# Interface mutations in an antibody Fv against the exodeoxyribonuclease 7 small subunit

The starting design was an antibody Fv placed against a mostly helical surface of the *Staphylococcus epidermidis* exodeoxyribonuclease 7 small subunit. All structures and outcomes here were predicted computationally, not measured.

Target: MSKEKQSFEEMMKELENIVQKLDNEAVSLEESLDLYQRGMKLSANCDSTLKEAEKKVNELMQEEVGDKGNEETTDE

Starting design: VH: EVQLVESGGGLVKPGGSLRLSCAASGFTFSKTLMHWVRQTPEKRLEWVATILFDNLVKYFPDSVKGRFTISRDNAKNSLYLQMNSLRAEDTAVYYCARILWNPEKRILYPMDVWGQGTTVTVSS VL: DIVMTQTPLSLSVTPGQPASISCKSSQRLLDKKGYYYLNWYLQKPGQSPQLLIYYASIRYSGVPDRFSGSGSGTDFTLKISRVEAEDVGVYYCMQNYAVRLTFGGGTKVEIK

This is the structural model for those sequences.
């Protein structure tokens, strides 16, 4: 039931396969449109995953900066 | 109204280069596929390039592969054909044409709107 | 590449008489829904090609009903029931089944 989930690595492998098939001019025009549409969806999902990771890193960096703040303005 | 206007044709010597432009208006350019098709002096129609909705997927026949490239600027509603290493057999009227794809109904329309054409002559 | 063979190369037709143009493809042009990716264009003198028929038999918007397309497998026909002076030009079939689009060689239709 859960084997329909795709990991980031599986999405990237499928995207690579789609790109290879799109470079193969033996596909029909309709198939090239299907592959393009699937590739755009996968690319958007990969991008969303990367943006979520970037957001989490930025939140951790902001928390670390706040916790260890630079107080050098109090030097003598 | 839907309109396509080609430009950039001219006389060029073998081995030369030329860049054709196609200006689109009256429709959502970014949602269409585009073709370049040429018509030889013998009135034969030949497909020369396809580009999907962005600059990621492009197709060419063997006769021009490696010499021609196609691109689009969706912000400017413009399509381009860069032609390098031109040969006498590339002499033709070059048309741009749009292709509509309806993914919900899975209807692939052929080229329903063509430009007026721009003439390329490759001659010594 | 899919070869598209048109016959005849030319037609000379008396106004009001029917005309028929054949197009044969080197392979089947059938999509997943059972439609044929075979199209017909007319290029009138001095003009760009204009779409007449797509999916072998569907008239494009604004095309008079005297134009009809038919065919299956690899054999396709364009018929004009009553040729008019405005129908003069070169007719081309075209397949958009494959990424590598190909056209027939054209059929010139003239009024005699």
């Amino acid at each position: 039931m859960s084997k329909e989930k795709q990991s980031f690595e599986e999405m990237m492998k499928e995207l690579e396969n789609i790109v290879q098939k799109l470079d193969n001019e033996a596909v029909s025009l309709e198939e090239s449109l299907d592959l393009y549409q699937r590739g755009m969806k996968l690319s958007a999902n990969c991008d969303s995953t990367l943006k979520e990771a970037e957001k989490k890193v930025n939140e951790l960096m902001q928390e670390e900066v706040g916790d260890k703040g630079n107080e050098e303005t109090t030097d003598e | 109204e839907v309109q396509l206007v080609e430009s950039g044709g001219g006389l060029v010597k073998p081995g030369g280069s030329l860049r054709l432009s196609c200006a689109a208006s009256g429709f959502t350019f970014s949602k269409t596929l585009m073709h370049w098709v040429r018509q030889t002096p013998e009135k034969r129609l030949e497909w020369v390039a396809t580009i999907l909705f962005d600059n990621l997927v492009k197709y060419f026949p063997d006769s021009v592969k490696g010499r021609f490239t196609i691109s689009r600027d969706n912000a400017k509603n413009s399509l381009y054909l860069q032609m390098n290493s031109l040969r006498a057999e590339d002499t033709a009227v070059y048309y741009c044409a749009r292709i509509l794809w309806n993914p919900e109904k899975r209807i692939l329309y052929p080229m329903d709107v063509w430009g007026q054409g721009t003439t390329v002559t490759v001659s010594s | 590449d899919i070869v598209m063979t048109q016959t005849p190369l030319s037609l000379s037709v008396t106004p009001g008489q029917p005309a028929s143009i054949s197009c044969k493809s080197s392979q089947r042009l059938l999509d997943k829904k059972g439609y044929y990716y075979l199209n017909w264009y007319l290029q009138k003198p001095g003009q760009s090609p204009q779409l007449l028929i797509y999916y072998a038999s569907i008239r494009y918007s604004g095309v008079p009903d005297r134009f009809s397309g038919s065919g299956s497998g690899t054999d396709f026909t364009l018929k004009i029931s009553r040729v008019e002076a405005e129908d003069v030009g070169v007719y081309y079939c075209m397949q958009n089944y494959a990424v590598r689009l190909t056209f027939g060689g054209g059929t010139k239709v003239e009024i005699k």

Numbering is sequential along each chain. Heavy-chain loops covered hydrophobic target residues L22, L29, L33 and Y36. Light-chain CDR-L3 lay along target V27 to L29, while basic binder residues paired with target E25, E30 and D34.

## Light-chain Y37K/Y97N

Light-chain Y37 in CDR-L1 had hydrogen-bonded to target E30, while Y97 in CDR-L3 lay against target S28 and bonded backbone to backbone with L29. In the model, Y37K/Y97N appeared to improve binding and was carried forward. K37 formed a salt bridge with target E30, replacing that from heavy-chain R106, whereas N97 only grazed S28. Charge pairing plausibly outweighed the lost packing.

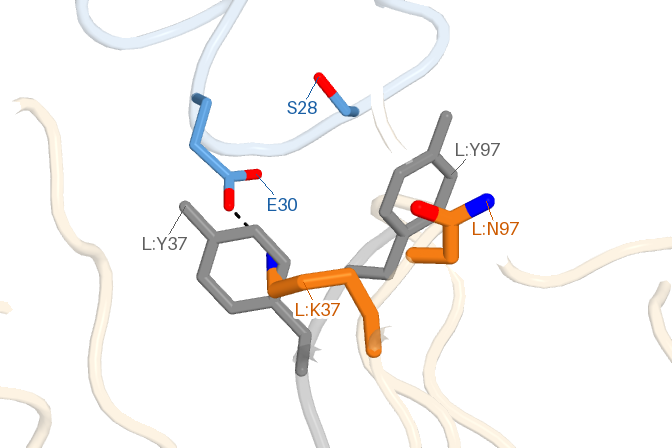
Light-chain Y37K/Y97N near target S28 and E30, with old side chains gray, new ones orange and target residues blue. Here and below, any dashes link polar atoms that lie close in one sampled model; the text goes by what most predictions agree on, which may be fewer bonds.

## Heavy-chain P103L/L108R

In CDR-H3, P103 had made no lasting contact, while L108 rested on target L29 and E30. After P103L/L108R, the binder likely bound far more loosely. No reliable pose emerged, although arginine may have been too long and polar to fit beside target L29.

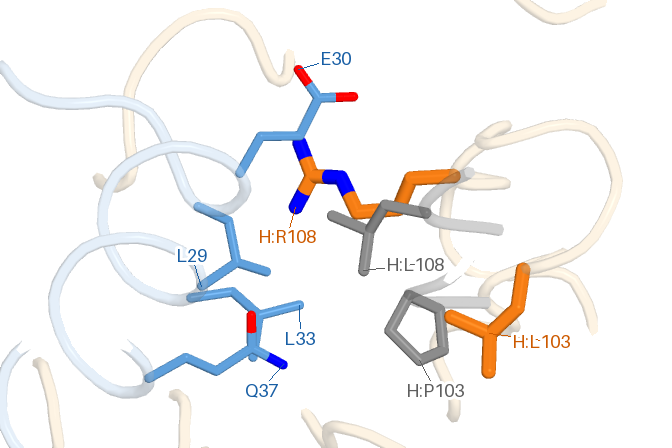
Heavy-chain P103L/L108R near target L29, E30, L33 and Q37.

## Heavy-chain H35M and light-chain R100Y

H35 in CDR-H1 had grazed target L29, and R100 in CDR-L3 had formed a salt bridge with target E25. With both mutations, engagement was predicted to be preserved. Y100 packed against and hydrogen-bonded to E25, perhaps compensating for the lost charge, while M35 made no stable contact. Neither was kept.

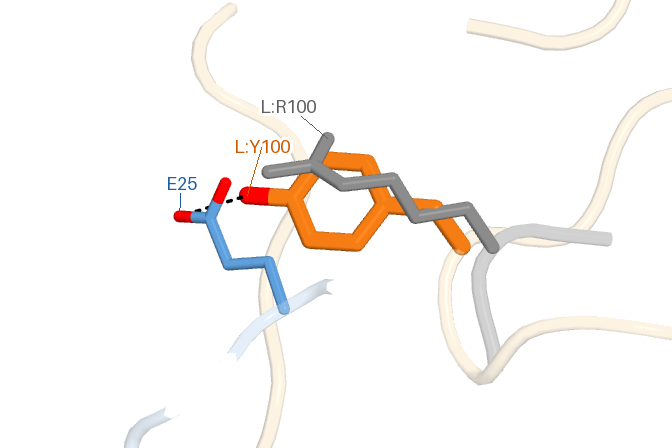
Light-chain R100Y near target E25.

## Heavy-chain F53W/P103L

F53 in CDR-H2 had covered target L33 and Y36, while P103 lacked a steady partner. F53W/P103L made predicted binding much worse. The mutant could not be placed reliably; tryptophan may have crowded the helix, or losing proline may have altered CDR-H3.

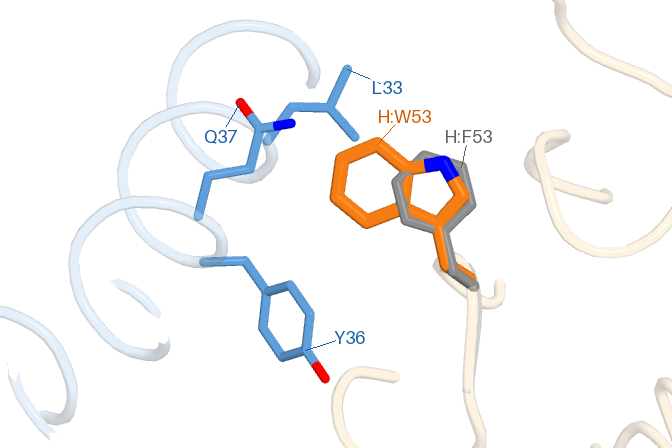
Heavy-chain F53W near target L33, Y36 and Q37.

## Heavy-chain P103L and light-chain V99M

V99 in CDR-L3 had touched target S28 and L29, whereas P103 held no regular contact. The mutations left an about equally good predicted binder and were not kept. M99 met target V27 and L29, and L103 brushed Q37. This tolerance suggested that heavy-chain L108R and F53W drove the earlier losses.

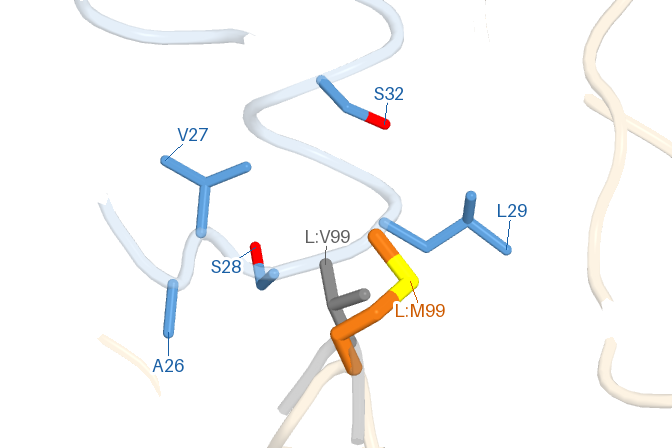
Light-chain V99M near target V27, S28 and L29.

## Heavy-chain L108N and light-chain A98L

L108 had contacted target L29 and E30, while A98 in CDR-L3 had no consistent partner. The computed verdict was neutral, and the pair was dropped. N108 still touched target L29 and added a backbone hydrogen bond to E30, while L98 reached target A26. Lost heavy-chain packing on target L33 and Y36 may have offset these gains.

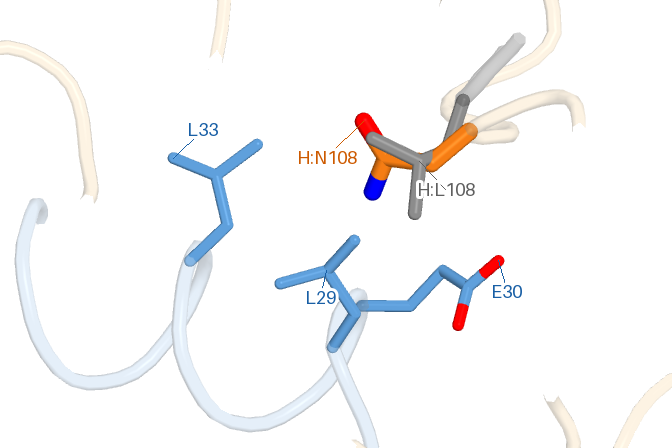
Heavy-chain L108N near target L29, E30 and L33.

## Heavy-chain L33H/W101E

Heavy-chain L33 in CDR-H1 had touched target L29 and L33, and W101 in CDR-H3 had covered target E30 and L33. In the model, L33H/W101E appeared to weaken binding. H33 retained only target L33, which E101 scarcely reached. Polar replacements probably suited this hydrophobic patch poorly, particularly an acid near target E30.

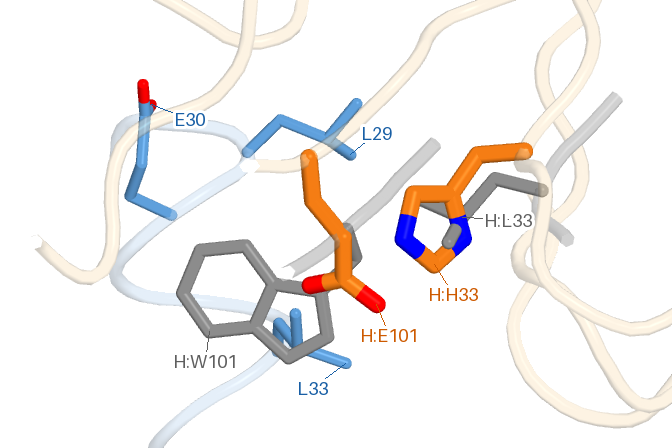
Heavy-chain L33H/W101E near target L29, E30 and L33.

## Heavy-chain Y59D/W101M

Y59 in CDR-H2 had lain against target E25 and S32, hydrogen-bonding to the latter, while W101 covered target E30 and L33. After Y59D/W101M, binding was expected to be far looser. No dependable pose resulted, but aspartate would remove ring packing and might repel target E25.

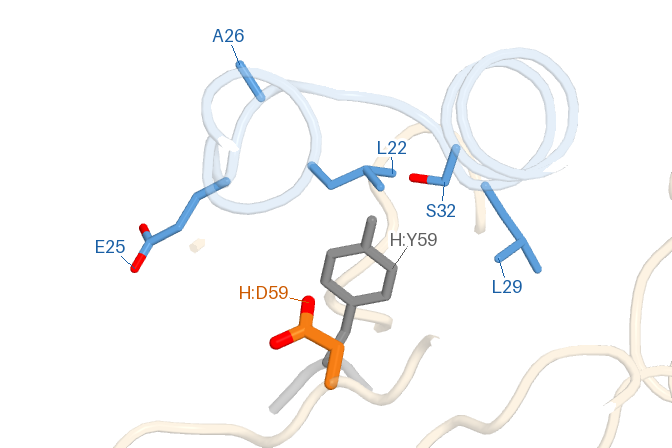
Heavy-chain Y59D near target L22, E25 and S32.

## Heavy-chain L52F/Y59S

L52 in CDR-H2 had contacted target L33 and Y36, and Y59 had contacted target E25 and S32. With L52F/Y59S, modelled engagement was impaired. The pose shifted, with F52 adding target S32 and S59 merely brushing L22. Losing the tyrosine ring may have removed an anchor.

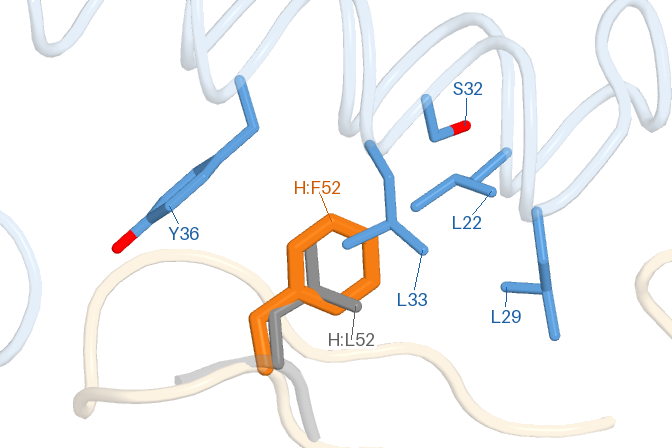
Heavy-chain L52F near target S32, L33 and Y36, with the old binder overlaid on the new pose.

## Heavy-chain D54F/Y59M

D54 in CDR-H2 had packed against and hydrogen-bonded to target Y36, while Y59 met target E25 and S32. D54F/Y59M made predicted binding far worse. The pose was uncertain, but neither replacement could reproduce its predecessor's side-chain hydrogen bonding.

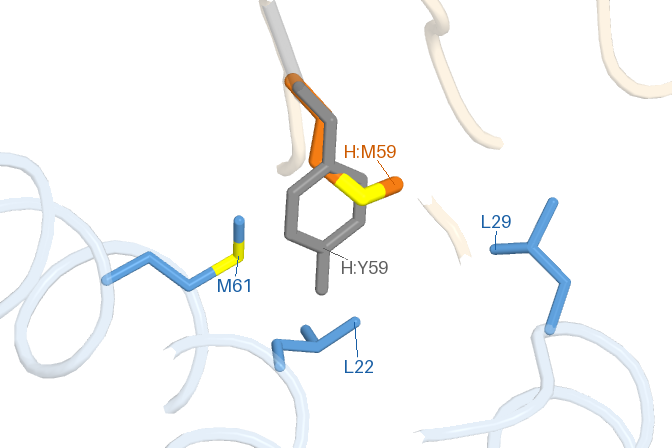
Heavy-chain Y59M near target L22, L29 and M61, with the old binder overlaid on the new pose.

## Heavy-chain Y59L and light-chain A98Y

Y59 had engaged target E25 and S32, while A98 made no persistent contact. The mutations left a much weaker predicted binder with no trustworthy pose. Leucine may have been a poor substitute for the ring, or Y98 too bulky.

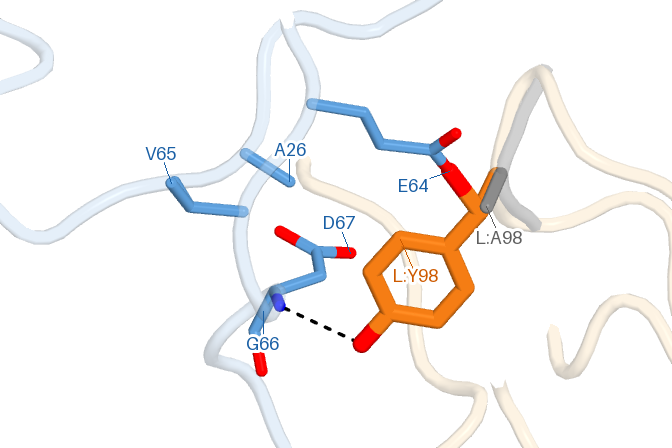
Light-chain A98Y near target A26 and E64 to D67, with the old binder overlaid on the new pose.

## Heavy-chain L52F and light-chain N97Y

L52 had rested on target L33 and Y36, and N97 had grazed target S28. The computed verdict was favorable, and both mutations joined light-chain Y37K in the best design so far. F52 spanned target L29, S32, L33 and Y36, while the restored Y97 regained its S28 packing and L29 backbone bond. Broader aromatic coverage probably helped, which also implicated heavy-chain Y59S in the earlier L52F/Y59S loss.

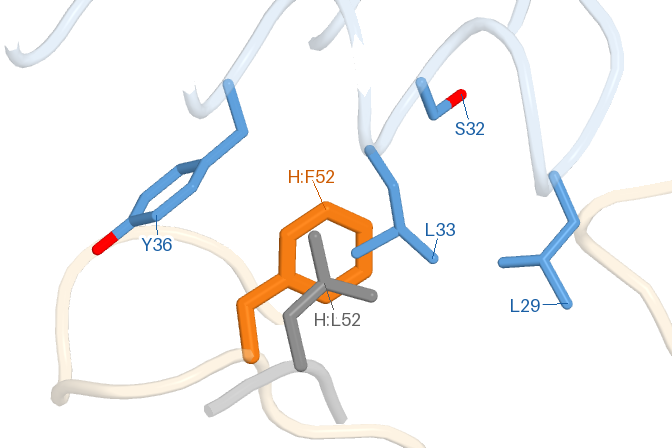
Heavy-chain L52F near target L29, S32, L33 and Y36.

## Heavy-chain W101Y/R106K

W101 now only skimmed target E30, D34 and Q37, while R106 in CDR-H3 formed a salt bridge with D34. In the model, W101Y/R106K appeared to leave binding unchanged and was not kept. Y101 settled against target L33, but K106 lost the salt bridge, so the effects may have cancelled.

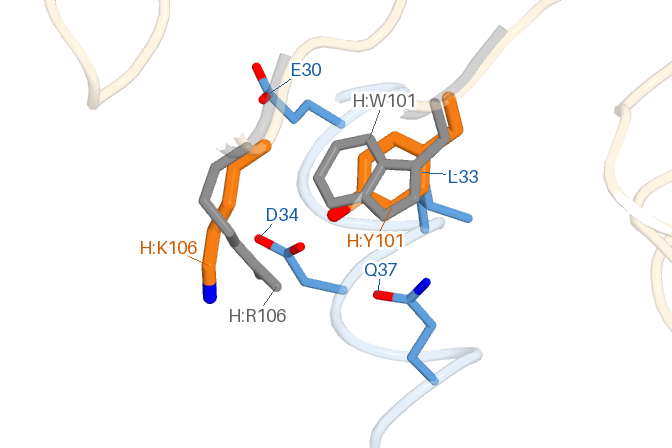
Heavy-chain W101Y/R106K near target E30, L33, D34 and Q37.

## Heavy-chain D54L and light-chain A98W

D54 had hydrogen-bonded to target Y36, and A98 had lightly touched target L29. After these mutations, binding was expected to be much looser. No pose was reliable, leaving both the lost hydrogen-bond acceptor and tryptophan's bulk as possible causes.

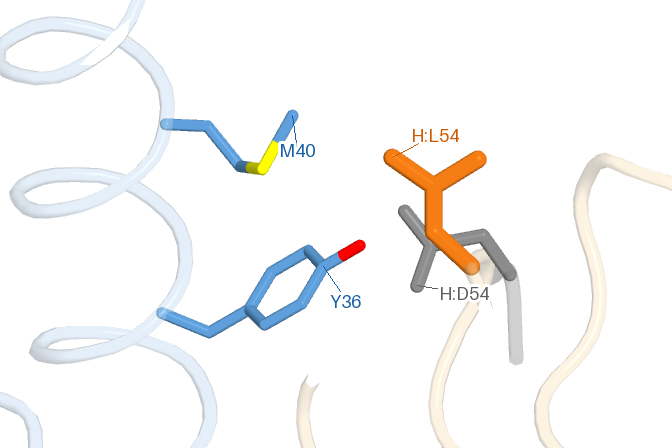
Heavy-chain D54L near target Y36 and M40.

## Light-chain Y97T/V99P

Y97 had covered target S28 and bonded to the backbone of L29, a residue V99 also touched. With Y97T/V99P, predicted engagement was severely impaired. T97 kept the backbone bond but lost S28, and P99 met target E25 instead of L29. Reduced packing and proline's backbone constraint may both have contributed.

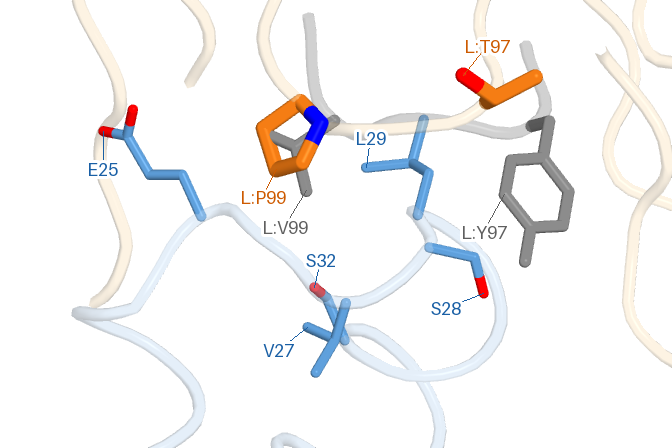
Light-chain Y97T/V99P near target E25, S28 and L29.

## Heavy-chain L33M/D54F

Heavy-chain L33 had contacted target L33, and D54 had bonded to target Y36. L33M/D54F made computed binding far worse, with no credible pose. This was another large loss involving a hydrophobic replacement of D54, suggesting that its hydrogen bond mattered.

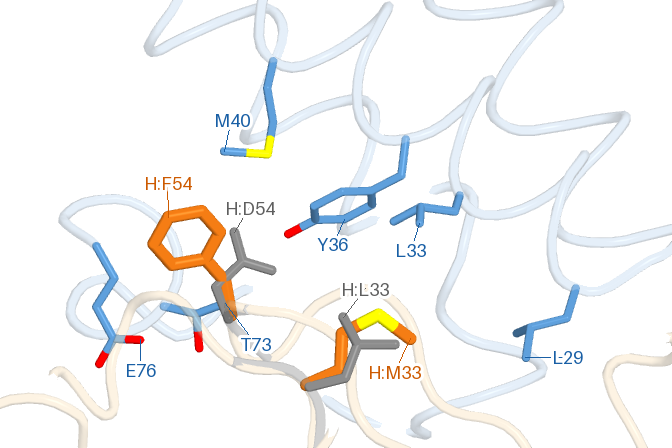
Heavy-chain L33M/D54F near target L29, L33, Y36 and M40, with the old binder overlaid on the new pose.

## Heavy-chain L33V/V57Q

Heavy-chain L33 had lain against target L33, and V57 in CDR-H2 against target Y36. L33V/V57Q left a weaker predicted binder. Q57 added target L22, but V33 hardly reached target L33, and heavy-chain L108 lost its hold on target L29 and L33. The shorter valine probably loosened the hydrophobic center.

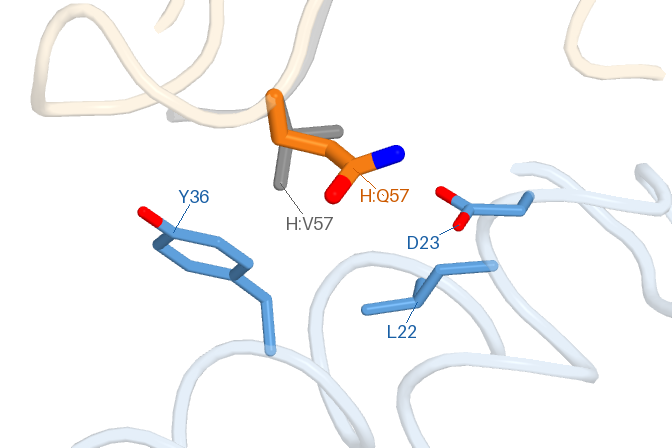
Heavy-chain V57Q near target L22, D23 and Y36.

## Heavy-chain W101Y and light-chain D31S

W101 had skimmed target E30, D34 and Q37, while D31 in CDR-L1 sat near the similarly charged target E30. The computed verdict was slightly favorable, and both mutations were kept. Y101 packed against target L33, S31 brushed E30, and light-chain K33 gained a salt bridge with target D34. Because W101Y/R106K had been neutral, relief of repulsion plausibly contributed, although D31S was not tested alone.

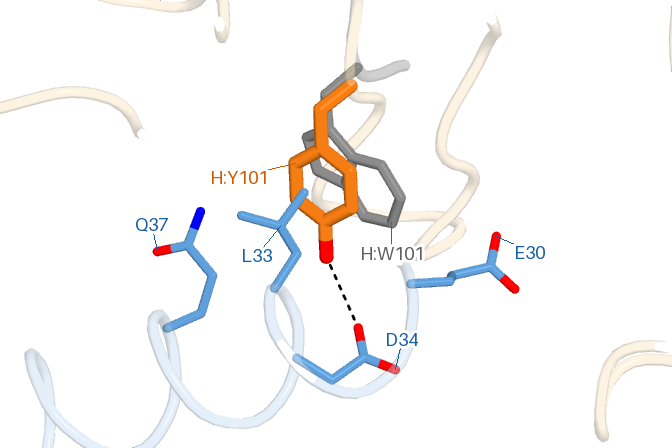
Heavy-chain W101Y near target E30, L33, D34 and Q37.

## Heavy-chain L52F/W101Y with light-chain D31S/Y37K

The best design overall carried these four mutations. It was predicted to bind far better than the start, with moderate confidence in its interface.

Final design: VH: EVQLVESGGGLVKPGGSLRLSCAASGFTFSKTLMHWVRQTPEKRLEWVATIFFDNLVKYFPDSVKGRFTISRDNAKNSLYLQMNSLRAEDTAVYYCARILYNPEKRILYPMDVWGQGTTVTVSS VL: DIVMTQTPLSLSVTPGQPASISCKSSQRLLSKKGYYKLNWYLQKPGQSPQLLIYYASIRYSGVPDRFSGSGSGTDFTLKISRVEAEDVGVYYCMQNYAVRLTFGGGTKVEIK

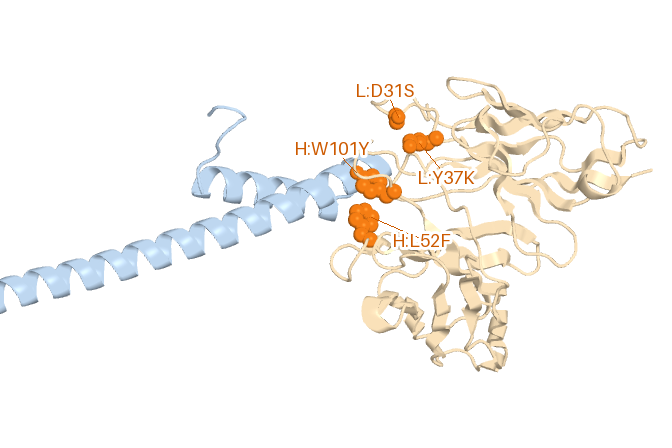
The final complex, with the target pale blue, the binder pale orange and side chains differing from the start as orange spheres.

## What the predictions favored

The predictions favored hydrophobic and aromatic coverage of target L29, L33 and Y36, supplied by heavy-chain L33, F52, F53, V57, Y101 and L108. They also favored heavy-chain D54 as a hydrogen-bond partner for target Y36, heavy-chain Y59 against target L22 and E25, and light-chain Y97 against target S28. At the acidic rim they favored positive or neutral side chains: light-chain K32, K33, K37 and R100 paired with target E31, D34, E30 and E25, respectively, and light-chain S31 replaced an acid.

Changes to avoid included replacing heavy-chain D54 with a hydrophobic residue, removing the ring of heavy-chain Y59, making heavy-chain L33 shorter or polar, and adding acids near the rim. Heavy-chain F53W and L108R, light-chain Y97T/V99P and aromatics at light-chain position 98 also accompanied large predicted losses. Because every mutant carried two mutations, these single-position preferences remained inferences.